Target, large ribosomal subunit protein bL25 (rplY) of Marinomonas sp.: MSLSINAVARTQEGKGASRRLRNEGLVPAVIYGGETAPVSISFKDNELLKAVGTPGFLTGLVEVTVEGKTEQVLVKALQRHPSTGAVMHMDLQRAQADKAITTRVPLSFINAAQSEGVSKQGGRLTVESKLAEVRCLPANLPEVLTVDVIKGQLDQIFHLSDVILPEGVELVSLLKGEDHDQPIARIGKSKR

Starting antibody Fv: VH: QVQLVQSGAEVKKPGASVKLSCKASGYTFTKYYINWVRQAPGKGLEWIARINPNSGKTYYNEKFKGRATLTADKSTSTAYMQLSSLRSEDTAVYFCARDTYYYDSSGWSEYFDYWGQGTTVTVSS VL: DIVMTQSPSSLSASVGDRVTITCKASQDISSYVAWYQQKPGKAPKALIYAASSLQSGVPDRFTGSGSGTDFTLTISSLQPEDFADYFCQQSYDTPYTFGGGTKVEIK

The predicted pose of the binder on its target:
Amino acid sequence: MSLSINAVARTQEGKGASRRLRNEGLVPAVIYGGETAPVSISFKDNELLKAVGTPGFLTGLVEVTVEGKTEQVLVKALQRHPSTGAVMHMDLQRAQADKAITTRVPLSFINAAQSEGVSKQGGRLTVESKLAEVRCLPANLPEVLTVDVIKGQLDQIFHLSDVILPEGVELVSLLKGEDHDQPIARIGKSKR
Amino acid sequence: QVQLVQSGAEVKKPGASVKLSCKASGYTFTKYYINWVRQAPGKGLEWIARINPNSGKTYYNEKFKGRATLTADKSTSTAYMQLSSLRSEDTAVYFCARDTYYYDSSGWSEYFDYWGQGTTVTVSS
Amino acid sequence: DIVMTQSPSSLSASVGDRVTITCKASQDISSYVAWYQQKPGKAPKALIYAASSLQSGVPDRFTGSGSGTDFTLTISSLQPEDFADYFCQQSYDTPYTFGGGTKVEIK
């Protein structure tokens, strides 16, 4: 299920232009990547606020319509005002249906409380990586990747190779070989 | 003060082997991978292989698999590359370089931050 | 293998000029790009890593940008010591591959 939002093209860029847009209730953004040049756009603040609150908008594919033309994109970066939380700027990367994309996907570690390492051996799960970088076609992009730590023991280290991968999804680090199987979590002694 | 100091120039005949050394200093040798890269005269750079000096595990560019052998000696902080069955097209400057892989957990910062001075290998009949 | 297409292959510029060198990857490589400077008879020296991060000790007239497939190295005001060859490198997938290089000549 793809989410959609309308945007308006803009020709003016830079710090001053961005402030003027935000004063008019618009949020500046850039669409980049693929085979075409970057395009500067803006979103209506109220429409963007609603979209950002929608599950899957920040982590999945989004359809952005600019002057009647629709592009599939991923949210790659988002700047927020530190005190209000308002979105100040967004970076969007183009996704083409027949070309692989690279993006970061959240990791979900499940069953830690039921593991022997945590429940019986006085351990605590420490998550060292909250995201994993994946390569896949846009249609195969998962919202989350799961690591099942039910069999975890005290002092066990979990690695990228322990991530449960859906069909068509690869971990980018592992493309470089088994020696790039980075640690992502461990069950270590609780600090009291 | 990180330094990678390589062995001297070599002149070889086709079919011979060469073993190059790369002595590291100024850092903990076993914490960083060592890569080998060559540059033929007037040409670009070509990655050959890498080694984890702690475990001895290696990964080779398929183009060099079977001819290149990487080793490391932890006690002397020295990495070695042996290249066998030399041909005239192996004439190049061979560099060792330190890899930042385990230094930066981001993964994006993997690059070669320090390079040896290079060793010229000339293969001629 | 990921092909890094670097352009131009050479350029001539005057001291103080802004110089732009580009690399295009044959596939999406995120930000796994480094840029190196190599002077004649010397080993390469790292300038930029992670597409846009400046290596310690490198002057801030060097900037890198890009993500995905298109990457740029810019020298904002060319200095006499910037005469060199410049290479991009991808570290997304093995074999690691380099751009063909750009020779920068000072007029």

The site spans strand residues including Thr102, Glu133 and Arg135, helical Val172, Leu175 and Lys176, and loops including Gly177 to Pro183. Target residues are unprefixed; H: and L: mark the antibody's heavy and light chains, each numbered sequentially. Nothing here is measured; all structures and outcomes are computed.

## Step 1

H:E110K, L:Q27E and L:D28S alter the starting sequence, where H:Glu110 pairs with Lys176 and hydrogen-bonds His180, L:Gln27 grazes Arg135, and L:Asp28 hydrogen-bonds Gln93 and Thr102. Computed binding goes down sharply, and the edits are dropped. No reliable pose emerges; repulsion between H:Lys110 and Lys176 is one possible cause.

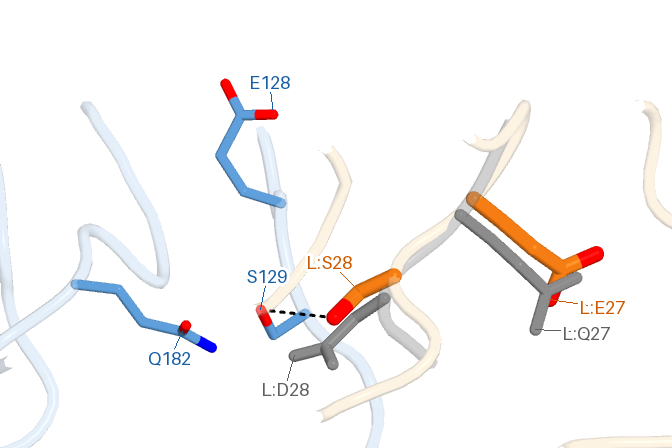
L:D28S and L:Q27E with Glu128, Ser129 and Gln182, the old binder overlaid on the new pose (old side chains gray, new orange, target blue). Here and below, any dashes link polar atoms that lie close in one sampled model; the text goes by what most predictions agree on, which may be fewer bonds.

## Step 2

H:S105L, H:W108Y and H:S109D replace a serine brushing Gln182, a tryptophan against Arg104 and a serine without stable contact. The set is predicted to boost binding and enters the parent sequence. H:Tyr108 hydrogen-bonds Glu133, and the H:Leu105 backbone bonds to Gln182; either may contribute.

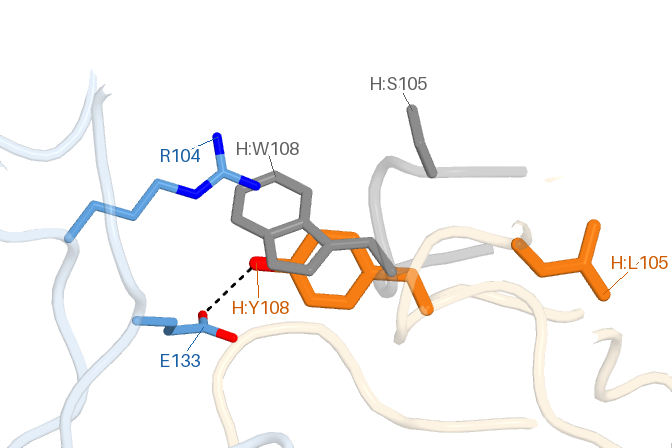
H:W108Y and H:S105L with Arg104 and Glu133.

## Step 3

H:L105S reverts the residue bonded to Gln182, while H:Y102T and H:D109P change noncontacting positions. Computed binding goes up slightly, and all are kept. H:Ser105 only grazes Gln182 and the others gain no partner, so contacts do not explain the improvement.

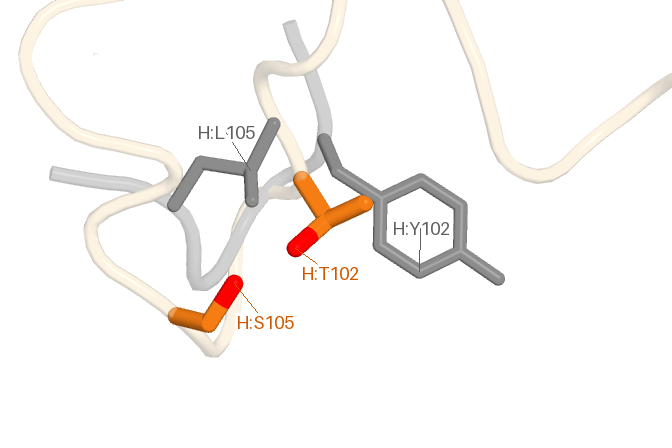
H:L105S and H:Y102T.

## Step 4

H:D99E lengthens an acid with no lasting target contact. It is predicted to diminish binding and is discarded. H:Glu99 hydrogen-bonds His180, which H:Tyr33 and H:Arg50 also engage, but H:Tyr103 loses Asp181 and Pro183. The longer side chain may shift the loop at a net cost.

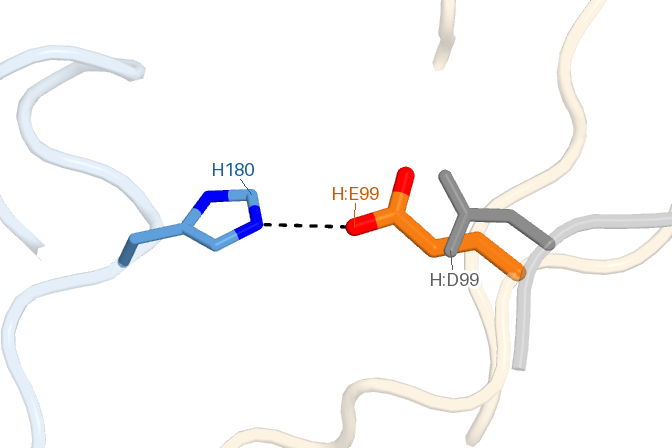
H:D99E with His180.

## Step 5

H:N52Y replaces a hydrogen-bond partner of Asp179, and H:N54G a noncontacting residue. Computed binding probably goes down; the parent sequence stands. H:Tyr52 scarcely reaches Asp179 and H:Tyr33 stops packing there, although H:Lys57 gains a salt bridge to it. A compact amide may suit this carboxylate better than a ring.

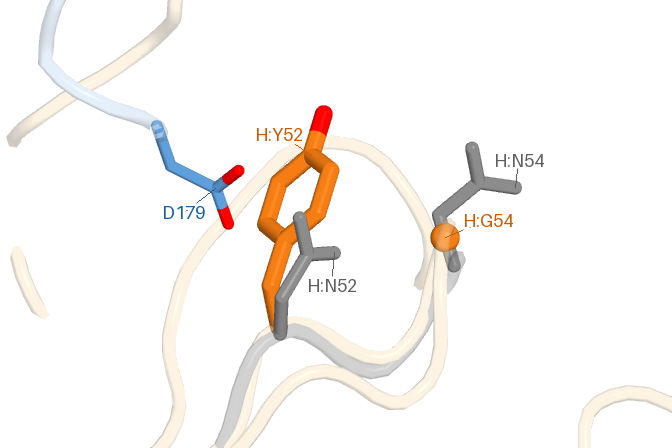
H:N52Y and H:N54G with Asp179.

## Step 6

H:Y101T removes a ring lying on His180 and bonded to the Asp179 backbone; L:Y96W enlarges one against Lys176. The pair is predicted to diminish binding greatly and is dropped. With no dependable pose, lost packing and crowding both remain possible causes.

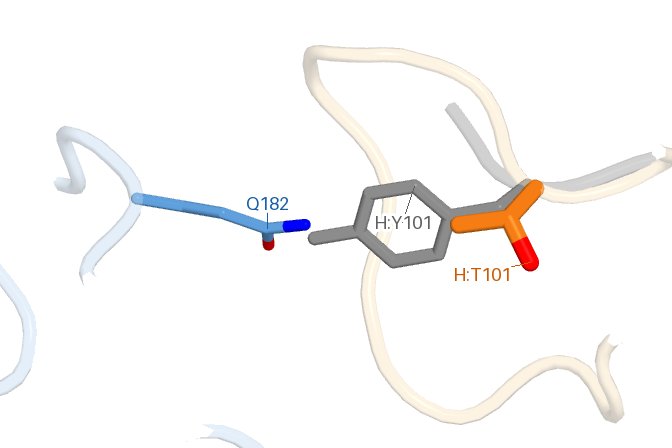
H:Y101T with Gln182, the old binder overlaid on the new pose.

## Step 7

L:Q27E acidifies a residue grazing Arg135, and L:D93E extends one already paired with Arg135 and touching Leu175. Computed binding goes up a little, and both carry forward. Both glutamates form salt bridges with Arg135, plausibly offsetting the bridge lost between H:Glu110 and Lys176.

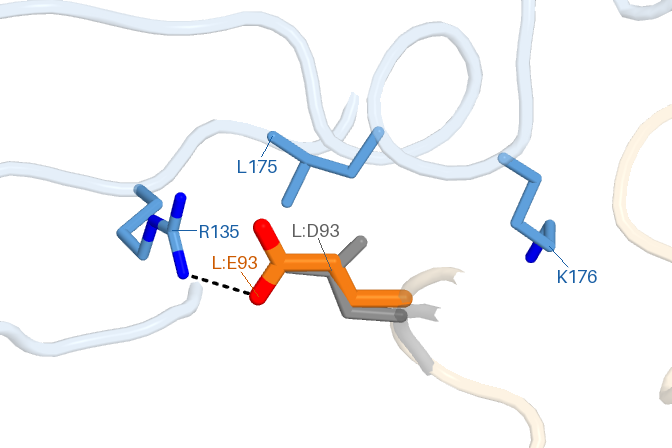
L:D93E with Arg135, Leu175 and Lys176.

## Step 8

H:Y101L replaces the tyrosine contacting His180 and Gln182, and L:E27Y an acid paired with Arg135. Together they are predicted to diminish binding; neither stays. L:Tyr27 still hydrogen-bonds Arg135, but H:Leu101 has no stable contact, suggesting that leucine lacks the reach and flat face to cover His180.

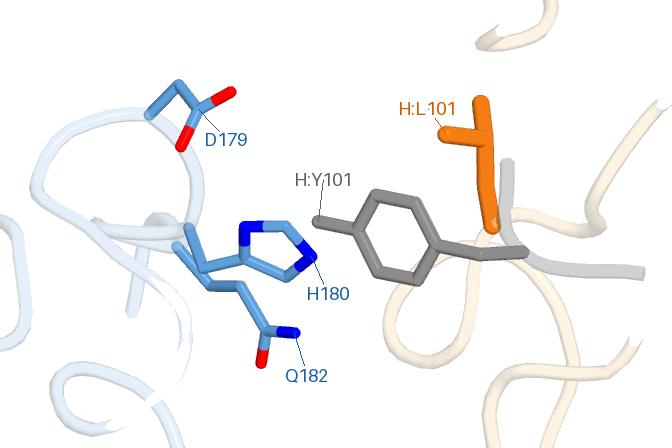
H:Y101L with Asp179, His180 and Gln182.

## Step 9

H:E110Y, L:S91D and L:T94V change residues touching Lys176; H:Glu110 also bonds to His180, and L:Thr94 to Leu175. Computed binding holds about level, and the parent sequence is retained. H:Tyr110 rests against Lys176 and His180 and bonds to Gln182, while the backbone bonds of L:Asp91 and L:Val94 persist. Hydrogen bonds lost at L:Asp28 may cancel any gain.

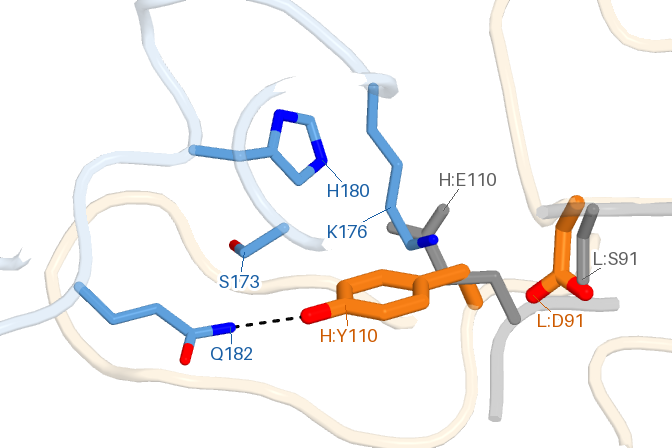
H:E110Y and L:S91D with Ser173, Lys176, His180 and Gln182.

## Step 10

H:Y101W enlarges the ring on His180, L:E27Q neutralizes a partner of Arg135, and L:Y92W replaces a tyrosine bonded to Thr102 and nestled against Arg135, Val172 and Leu175. Computed binding goes down steeply, and the set is rejected. The pose is uncertain, but an indole, bulkier and lacking the hydroxyl, may not fit where L:Tyr92 sits.

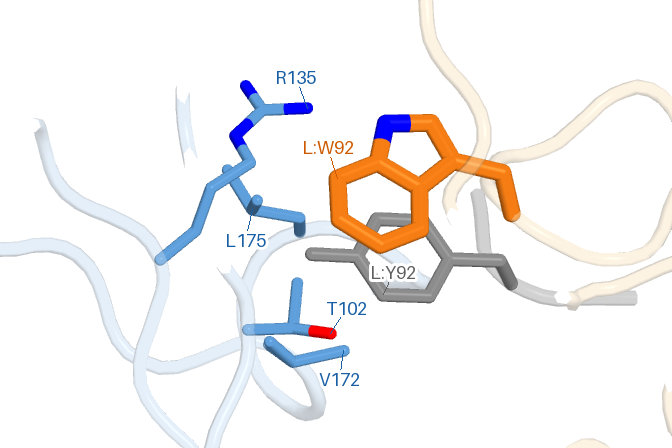
L:Y92W with Thr102, Arg135, Val172 and Leu175.

## Step 11

H:Y101W and L:E27Q recur at the His180 and Arg135 contacts, now with L:S31D at a noncontacting position. This combination is predicted to boost binding slightly and is adopted. H:Trp101 covers His180 and Gln182, L:Gln27 hydrogen-bonds Arg135, and H:Tyr103 gains a bond to His159, any of which may help. Since L:Asp31 has no partner, the comparison points to L:Y92W as the likely problem in step 10.

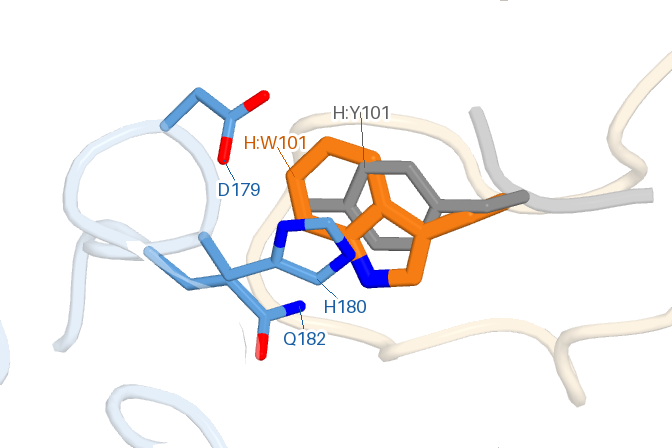
H:Y101W with Asp179, His180 and Gln182.

## Step 12

H:K57R replaces a lysine paired with Glu178, H:W101Y reverts the ring on His180 and Gln182, and L:D31S reverts a noncontacting residue. Predicted binding is essentially unchanged, so the parent sequence stays. H:Tyr101 keeps His180 and hydrogen-bonds Asp179 and Gln182, perhaps balancing the salt bridge that H:Arg57 fails to make.

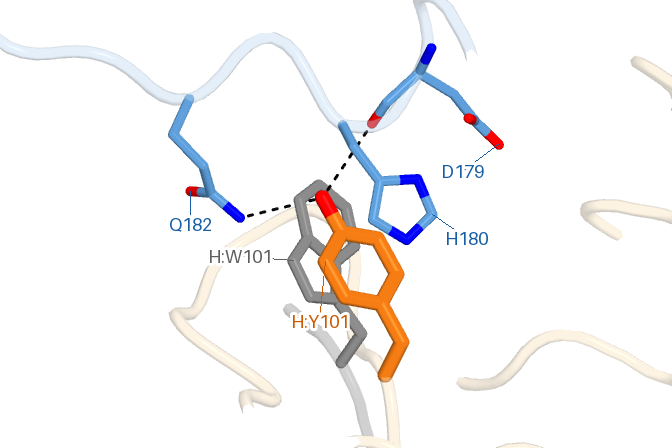
H:W101Y with Asp179, His180 and Gln182.

## Step 13

H:Y33H shrinks a ring spanning Asp179 and His180, H:D104L replaces a noncontacting acid, and H:E110Y replaces the acid on Lys176 and His180. Computed binding goes down, and none is kept. H:His33 holds Asp179 but loses His180, while H:Tyr110 packs without hydrogen bonding. Because H:E110Y is tolerated in step 9, albeit in different company, the other edits are likelier causes.

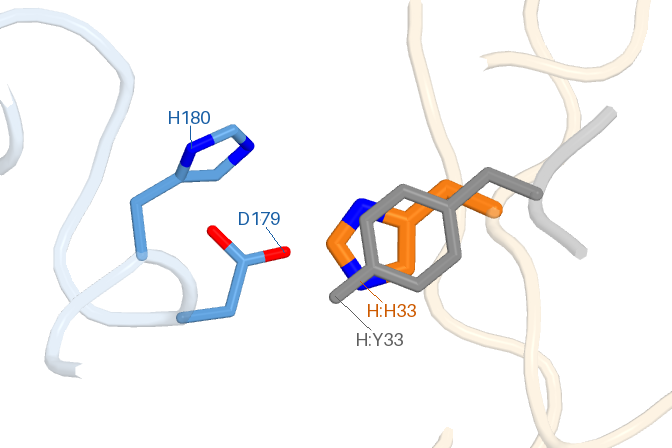
H:Y33H with Asp179 and His180.

## Step 14

H:D104E and L:D31N change residues without stable contacts, and H:S105P one skimming Gln182. They are predicted to boost binding slightly and join the parent sequence. The H:Glu104 backbone bonds to Gln182, H:Pro105 lightly meets Glu128, Ser129, Gln182 and Pro183, and L:Asn31 remains free. Proline may steady a useful loop shape.

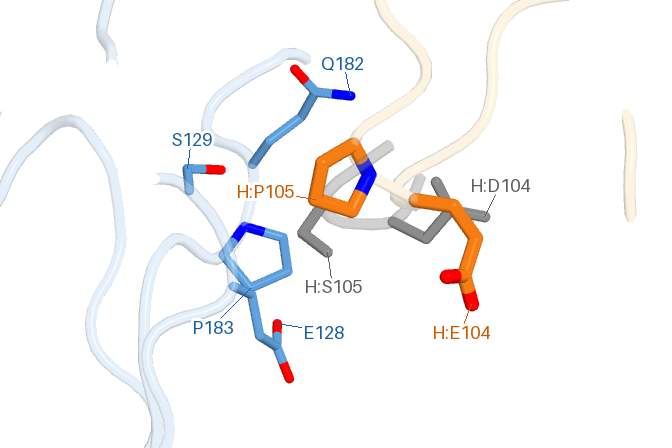
H:S105P and H:D104E with Glu128, Ser129, Gln182 and Pro183.

## Step 15

H:E104N replaces the glutamate whose backbone bonds to Gln182. Computed binding hardly moves, and the edit is left out. H:Asn104 merely brushes Gln182, but H:Lys57 pairs with Glu178, possibly compensating. The charge here appears dispensable.

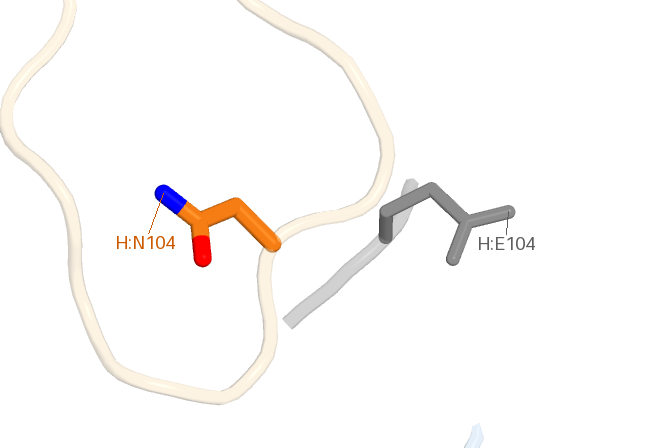
H:E104N, the old binder overlaid on the new pose.

## Resulting design

The best design, from step 14, is predicted to bind far better than the start: VH: QVQLVQSGAEVKKPGASVKLSCKASGYTFTKYYINWVRQAPGKGLEWIARINPNSGKTYYNEKFKGRATLTADKSTSTAYMQLSSLRSEDTAVYFCARDTWTYEPSGYPEYFDYWGQGTTVTVSS VL: DIVMTQSPSSLSASVGDRVTITCKASQDISNYVAWYQQKPGKAPKALIYAASSLQSGVPDRFTGSGSGTDFTLTISSLQPEDFADYFCQQSYETPYTFGGGTKVEIK

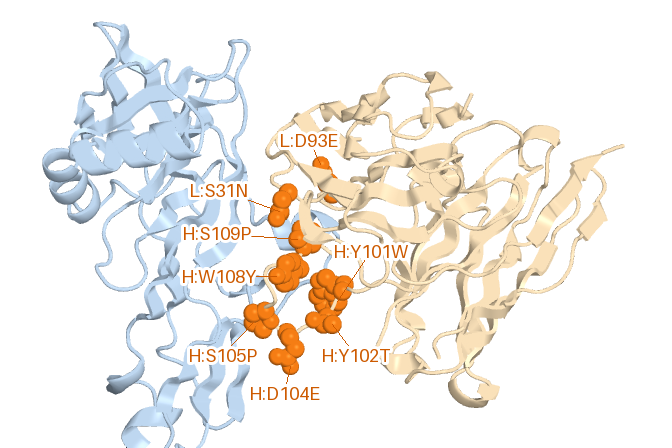
The final complex, with the target pale blue, the binder pale orange and side chains differing from the start as orange spheres.

On the heavy chain, the predictions favor tyrosine or tryptophan at H:101 against His180, with H:Tyr33, H:Arg50, H:Tyr103 and probably H:Asn52 retained around Asp179. Lys176 is held by H:Glu110, L:Tyr96 and the L:Ser91 backbone. On the light chain, they favor L:Tyr92 between Thr102 and the helix, an acid at L:93 facing Arg135, and retained hydrogen-bonding side chains at L:28, L:30 and L:32 along the strands.

They argue against threonine or leucine at H:101, tryptophan at L:92 and glutamate at H:99. Lysine at H:110, histidine at H:33 and tryptophan at L:96 are also suspect, although among these disfavored edits only H:D99E is tested alone.